User: The target is Sm protein F from Vairimorpha: MNTVQTENPKQFLNRLINKKIRIFLKWGQYYEGVLIEFDKYFNFVLSECKEYDNEFINEMGSIFIRCNNVKTVQEILDL
The starting antibody Fv is: VH: EVKLEESGGGLVQPGGSMKLSCAASGFTFSDYWMNWVRQSPEKGLEWVAEIDTPDGDSAIYYAESVKERFTILRDDSKSSVYLQMNSLRAEDTGIYYCSRAMILKPGIVTNGMDVWGAGTTVTVSS VL: DIQMTQSPTSLSASVGETVTITCRTSENIYGLLTWYQQKQGKSPQVLVYNANKLFDGVPSRFSGSGSGTQYSLKINSLQPEDFGTYYCQHSGFGLSTFGGGTKLEIK

A model of the two together, with the target as the first chain:
């Protein structure tokens, strides 16, 4: 068992199920919510989602975000 | 005016094939995931298939009851979605609706289908 | 798969009454629940999405509530046009599920 493990996108997202994440869209808006589910195409379901464009815009509740609009996905660490 | 119009239904024998069409108008078709949903007195509303937008690898999903027998397709140049149905069975009988998944914004989808067609009837009977 | 149980299956009520229809799910669906009305001979029409958000153009006498595994549609002061069948619905990736329906009849 001498392999170095690297985290692929599926492993990264599986670890984040039920955790708060941030998803940036390609045009700069971002969404923060709890990751509930993703599919093999990397479409996402978020709950308790909030919308931001530099500042808070709106509460979205639960939403689906299409993969083709996603720039980056980040874990939010609450310390 | 946002509208979906299904066509192609009719009578078909068990084991036969049929292709349903749905023409969309009045909205930016490429922004929407599209669905087929069927209805019968015995089962009520039953989701059949969903197809994502064509930009990138399209997500395609089927109900287990139709998997490997039905194919959902979309043609954005014609603002249309199709359902190719093969190896038809009596339990496939019903009214087939085309519907679009509700969006809050381009790229942001919510649960639900906000526009439905009037439906087209498929009868599988000998 | 998520099981969706609507109750009651049918209901008789008079114009002016207030009724509540419930939808229970086999697991948490995080408010991803939509209510539809279907009048006889017509396709379903959305009333409430995301558990409690009223769809544009729907009368305010309709309201949705609930979270987790239990959800309700309330119709205040029934009107003649409110009689028909009501469905709840949830979808995740690769599966969409409808409740069995609640038929609301005029008494």
């Amino acid at each position: 068992m001498n392999t170095v493990q690297t985290e692929n996108p599926k492993q990264f997202l599986n670890r984040l199920i039920n955790k708060k994440i941030r998803i940036f869209l390609k045009w700069g808006q971002y969404y923060e919510g709890v990751l509930i589910e993703f599919d093999k195409y990397f479409n996402f379901v978020l709950s308790e989602c909030k919308e931001y464009d530099n500042e808070f815009i709106n509460e979205m509740g639960s939403i689906f975000i299409r993969c083709n609009n996603v720039k980056t996905v980040q874990e939010i660490l609450d310390l | 005016e946002v509208k979906l119009e299904e066509s192609g239904g009719g009578l078909v024998q068990p084991g036969g094939s049929m292709k349903l069409s749905c023409a969309a108008s009045g909205f930016t078709f490429s922004d929407y995931w599209m669905n087929w949903v069927r209805q019968s007195p015995e089962k009520g509303l039953e989701w059949v298939a969903e197809i994502d937008t064509p930009d990138g690898d399209s997500a395609i999903y089927y109900a287990e009851s139709v998997k490997e027998r039905f194919t959902i397709l979309r043609d954005d140049s014609k603002s249309s979605v199709y359902l190719q149905m093969n190896s038809l069975r009596a339990e496939d009988t019903g009214i087939y609706y085309c519907s679009r998944a509700m969006i809050l914004k381009p790229g942001i989808v919510t649960n639900g289908m906000d526009v439905w067609g009037a439906g087209t009837t498929v009868t599988v009977s000998s | 798969d998520i099981q969706m149980t609507q109750s009651p299956t049918s209901l008789s009520a008079s114009v002016g009454e207030t009724v509540t229809i419930t939808c229970r799910t086999s697991e948490n669906i995080y408010g991803l629940l939509t209510w539809y009305q279907q009048k006889q001979g017509k396709s379903p029409q959305v009333l409430v999405y995301n558990a409690n958000k009223l769809f544009d153009g729907v009368p305010s006498r309709f309201s949705g509530s609930g979270s987790g595994t239990q959800y309700s549609l309330k119709i205040n002061s029934l009107q003649p046009e409110d009689f028909g069948t009501y469905y709840c619905q949830h979808s995740g990736f690769g599966l969409s599920t409808f409740g069995g329906g609640t038929k609301l009849e005029i008494k």
Where does it sit?

Expert: Along the target's strands around F64 and the adjoining R66 loop. VH W33 and VH V109 lie against F64, VH I108 meets Y31, I63 and I65, and VL F93 covers a patch formed by E37, F38, D39, N43, F44, V45 and F64. Binder residues carry VH or VL, numbered sequentially along each chain; unlabelled residues are the target's. All structures and outcomes here are computed predictions, untested by experiment.

User: The first trial makes the substitutions VL K53R, VL S91Q and VL G92S. Is predicted binding enhanced?

Expert: Yes, enhanced. VL K53 has no stable contact, whereas arginine hydrogen-bonds to the E59 backbone and rests against M60. VL Q91 reaches F64, which serine only grazes, while VL S92 stays peripheral. The longer side chains probably help, though neither is tested alone. This becomes the parent, the best design so far, on which further trials build.

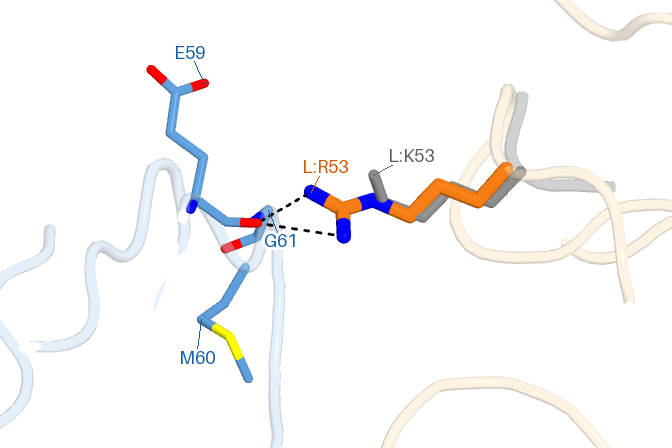
VL K53R beside E59, M60 and G61, with the old side chain gray, the new one orange and target residues blue. In every panel, a dashed line is a polar contact in that particular model; the text follows the consensus of the predictions, so the two can differ.

User: Is the variant with VH I108F and VL F93R predicted to bind more poorly than the parent?

Expert: Yes, far more poorly. VH F108 keeps isoleucine's contacts and adds L25. VL R93 forms a salt bridge with D39 but gives up F38, N43 and F44, and VH D52 loses its salt bridge to R66. A charge may be a poor exchange for nonpolar coverage of this patch.

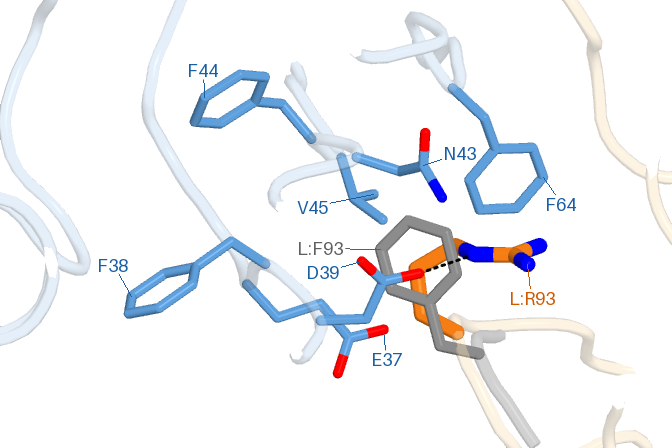
VL F93R with E37, F38, D39, N43, F44, V45 and F64.

User: Good or bad for modelled binding: VH L104A, VL Q91H and VL F93Y?

Expert: Very bad. VH A104 nearly loses M60, and VL H91 nearly loses F64. VL Y93 drops E37, F38, D39 and F44, perhaps because its hydroxyl is hard to accommodate. Contact thins at every changed position, so the blame cannot be assigned to one.

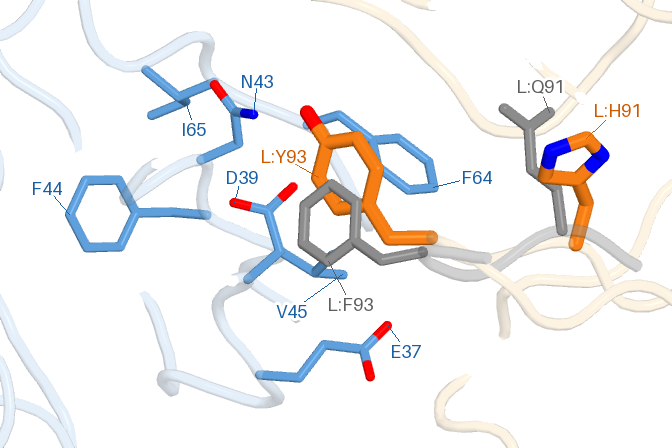
VL F93Y and VL Q91H near E37, D39, N43, V45 and F64.

User: Tell me whether VH D57Y, VL N50L and VL F93P affect predicted binding.

Expert: They seem to: it weakens. VL P93 retains only V45 and F64. Leucine's side chain cannot make the hydrogen bonds that VL N50 offers the backbone of M60 and S62. VH Y57, despite its size, only brushes Y41, where aspartate sits more closely.

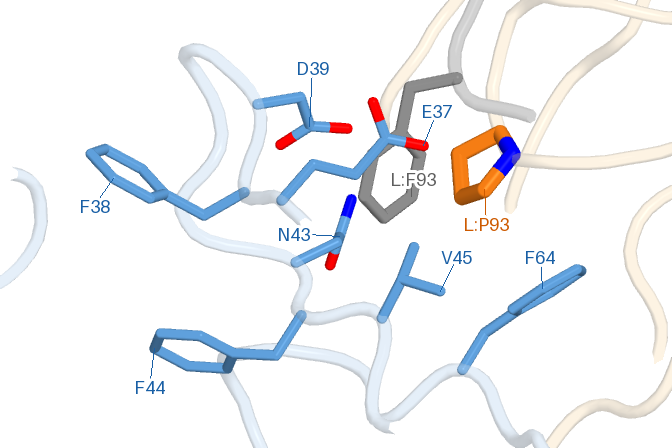
VL F93P with E37, F38, D39, N43, F44, V45 and F64.

User: Which direction does computed binding move with VH D52W and VL S92D?

Expert: Downward. Tryptophan removes the VH D52 salt bridge to R66 and merely skims N43. VL D92 puts a negative charge beside E37, and VL Q91 slips off F64. Both the lost attraction and the new repulsion could contribute.

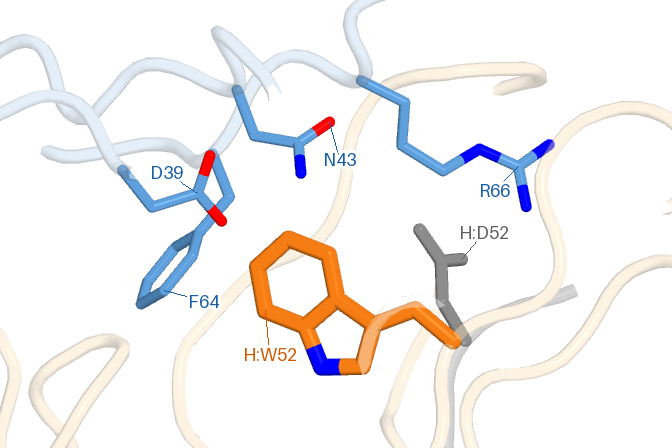
VH D52W near D39, N43, F64 and R66.

User: Judge the variant with VH S58G, VL Y30K and VL F93V: does predicted binding drop?

Expert: Yes, it drops sharply. VL V93 gains a backbone hydrogen bond to E37 but seems too short to reach F38, N43 and F44. VL K30 hydrogen-bonds to N18, losing tyrosine's contacts with S47 and S62. VH position 58 remains marginal beside Y41.

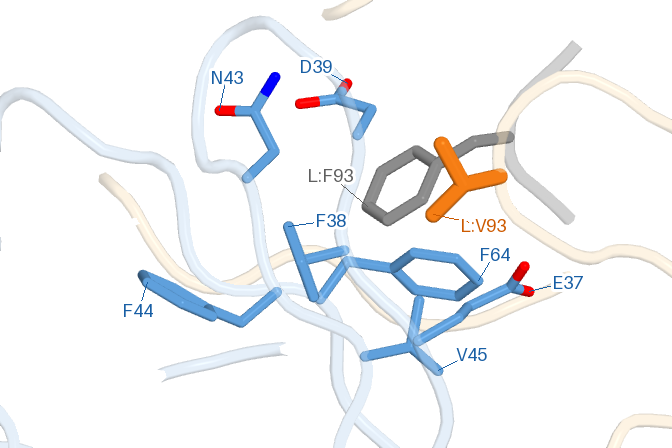
VL F93V with E37, F38, D39, N43, F44, V45 and F64.

User: Is modelled binding enhanced by VH S58F, VH N111L and VL Y30T?

Expert: No, greatly diminished. VH L111 gains contact with F64, but VL Q91 loses it, and VH L104 leaves M60. VL T30 keeps I36 and S62 but not S47, and VH F58 finds no lasting partner. These shifts do not clearly explain so large a fall.

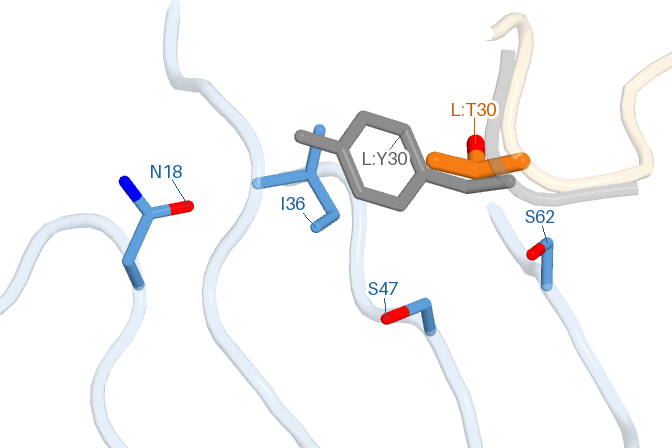
VL Y30T beside N18, I36, S47 and S62.

User: Is the variant with VH T110S and VL F93L expected to be a poorer binder than the parent?

Expert: No, it is predicted to be better. VL L93 covers the same patch as phenylalanine and adds a backbone hydrogen bond to E37. The valine and arginine variants make that bond too, so full coverage probably matters alongside it. VH S110, like threonine, hardly meets the target. Both substitutions enter the new parent.

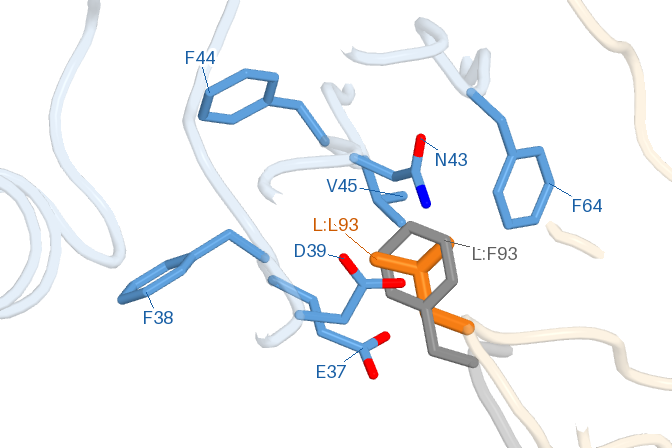
VL F93L with E37, F38, D39, N43, F44, V45 and F64.

User: Good or bad for predicted binding: VH S110D, VL R53F and VL S92D?

Expert: Very bad. VL F53 forfeits arginine's hydrogen bond to E59 and most of its contact with M60. VL D92 presses against the like-charged E37, and VL L93 loses its backbone bond there. VH D110 still only grazes F64.

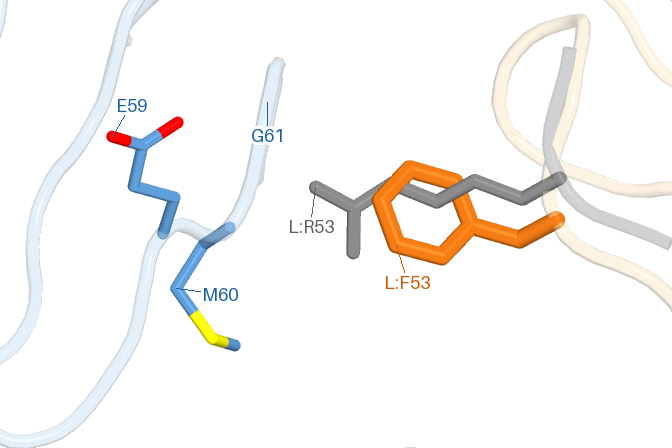
VL R53F beside E59, M60 and G61.

User: Tell me whether VH D55K and VH G107D affect computed binding.

Expert: They don't appear to. VH D107 preserves the backbone pairing with R66 and adds a hydrogen bond to N69. VH K55 loses aspartate's faint contact with N68, and VH T53 loses its bond to R66. Gains and losses may cancel, and the parent stays.

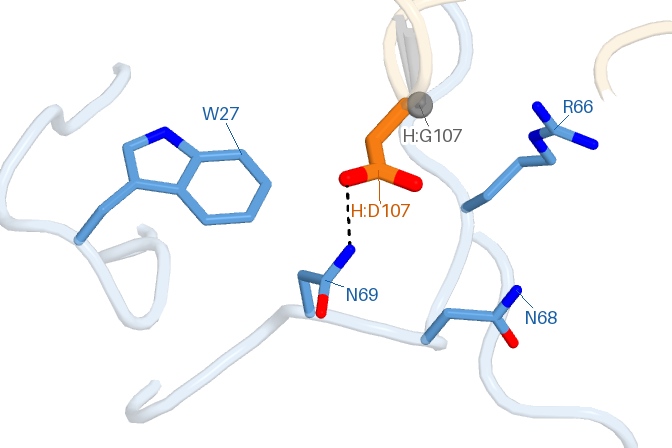
VH G107D near W27, R66, N68 and N69.

User: Which direction does predicted binding move with VH D55A, VH D57G and VL G31K?

Expert: Upward. Where VH D55 only brushes N68, alanine forms backbone hydrogen bonds with C67 and N68. The backbones of VH P54 and VH G56 also bond to N68 and N43, respectively, although VH W33 leaves R66. VH G57 has only light contacts, and VL K31 no steady ones. Smaller side chains plausibly let CDR-H2 settle closer. This is the new parent.

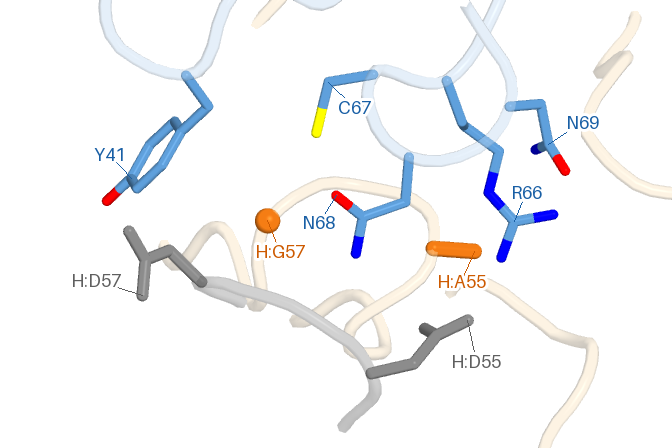
VH D55A and VH D57G near Y41, R66, C67 and N68, with the old binder laid onto the new pose.

User: Judge the variant with VH A55K and VL Y30H: does modelled binding drop?

Expert: Yes, it drops. VL H30 keeps tyrosine's contacts with I36 and S62. VH K55 loses the backbone bonds to C67 and N68, and neighboring bonds to N68 and R66 also go. Lysine may be costly here, unlike in its earlier trial, because this parent has a close backbone fit to lose.

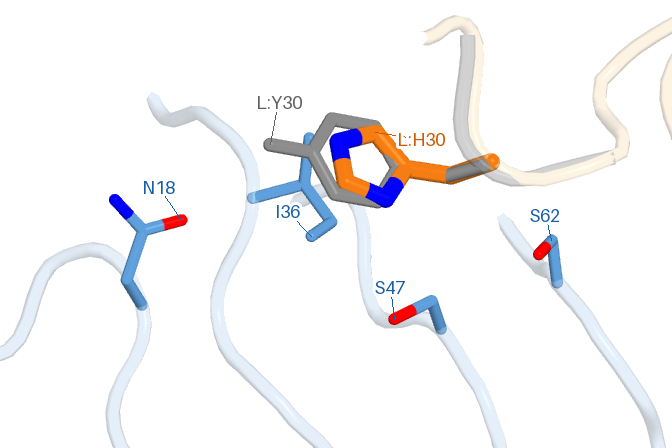
VL Y30H beside N18, I36, S47 and S62.

User: Is predicted binding enhanced by VH G57Y, VH I108N and VL N50G?

Expert: No, diminished. VH N108 abandons Y31, I63 and I65 for hydrogen bonds with R66 and N68, as might be expected of a polar residue facing a greasy surface. VL G50 loses asparagine's bonds to M60 and S62. VH Y57 gains contact with Y41, but the VH D52 salt bridge to R66 breaks.

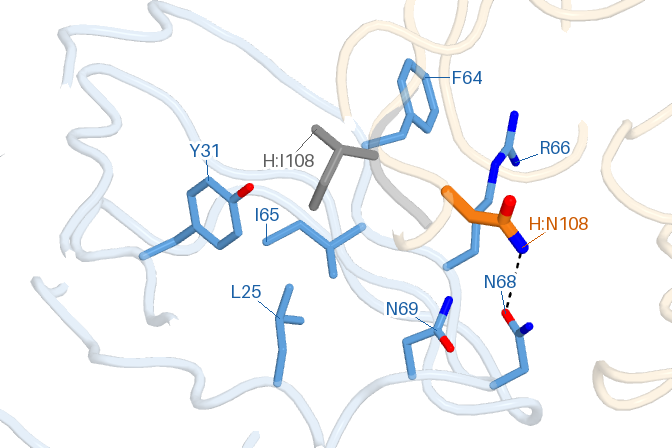
VH I108N near Y31, I65, R66 and N68.

User: Is the variant with VH G56I, VH S110L and VL L93R predicted to bind more poorly than the parent?

Expert: Yes, far more poorly. VL R93 forms a salt bridge with E37 but leaves the rest of leucine's patch. VH I56 loses glycine's bond to N43, and the loop's backbone bonds to C67 and N68 disappear, possibly through crowding. VH L110 adds only glancing contacts.

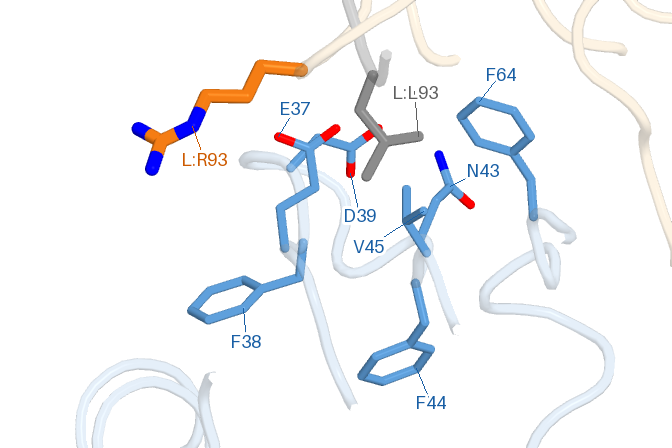
VL L93R with E37, F38, D39, N43, F44, V45 and F64.

User: Good or bad for computed binding: VH D52W, VH G57A and VL S92D?

Expert: Very bad. VH W52 trades the R66 salt bridge for contact with V45. VH A57 now skims E37 instead of Y41 and C67, and VL D92 bonds to S62, away from E37. The binder appears to have shifted, with CDR-H2 losing bonds to C67 and N68.

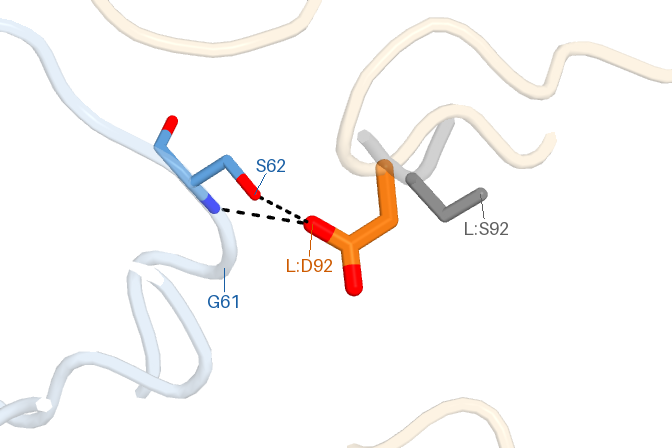
VL S92D beside G61 and S62, with the old binder laid onto the new pose.

User: Which design is best overall?

Expert: The last parent, carrying VH D55A, VH D57G, VH T110S, VL G31K, VL K53R, VL S91Q, VL G92S and VL F93L. It is predicted to bind far better than the start, with a confidently modelled interface.
Its sequence is: VH: EVKLEESGGGLVQPGGSMKLSCAASGFTFSDYWMNWVRQSPEKGLEWVAEIDTPAGGSAIYYAESVKERFTILRDDSKSSVYLQMNSLRAEDTGIYYCSRAMILKPGIVSNGMDVWGAGTTVTVSS VL: DIQMTQSPTSLSASVGETVTITCRTSENIYKLLTWYQQKQGKSPQVLVYNANRLFDGVPSRFSGSGSGTQYSLKINSLQPEDFGTYYCQHQSLGLSTFGGGTKLEIK

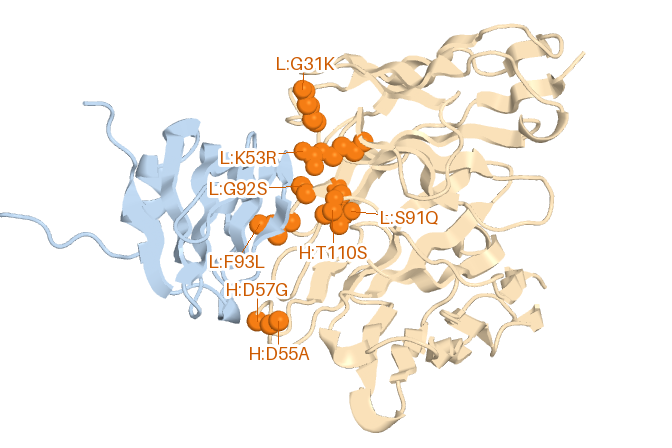
The final complex, with the target pale blue, the binder pale orange and side chains that differ from the start as orange spheres.

User: What does this target want from a binder?

Expert: Every trial combines substitutions, so individual preferences are inferences. The predictions favor nonpolar coverage: leucine or phenylalanine at VL 93 across the patch around V45 and F64, isoleucine at VH 108 against Y31, I63 and I65, and leucine at VH 104 on M60. VH W33 and VL Q91 flank F64.

Around these, they favor an aspartate at VH 52 for R66, and hydrogen-bonding side chains at VL 50 and VL 53, asparagine and arginine, for the backbone of E59, M60 and S62. Small residues at VH 55 to 57 appear to let the loop bond to N43, C67 and N68, while VH G107 and VH V109 pair with the backbone of R66 and F64.

They disfavor arginine, tyrosine, proline or valine at VL 93, aspartate at VL 92, tryptophan at VH 52, and bulky side chains in CDR-H2 once it fits closely.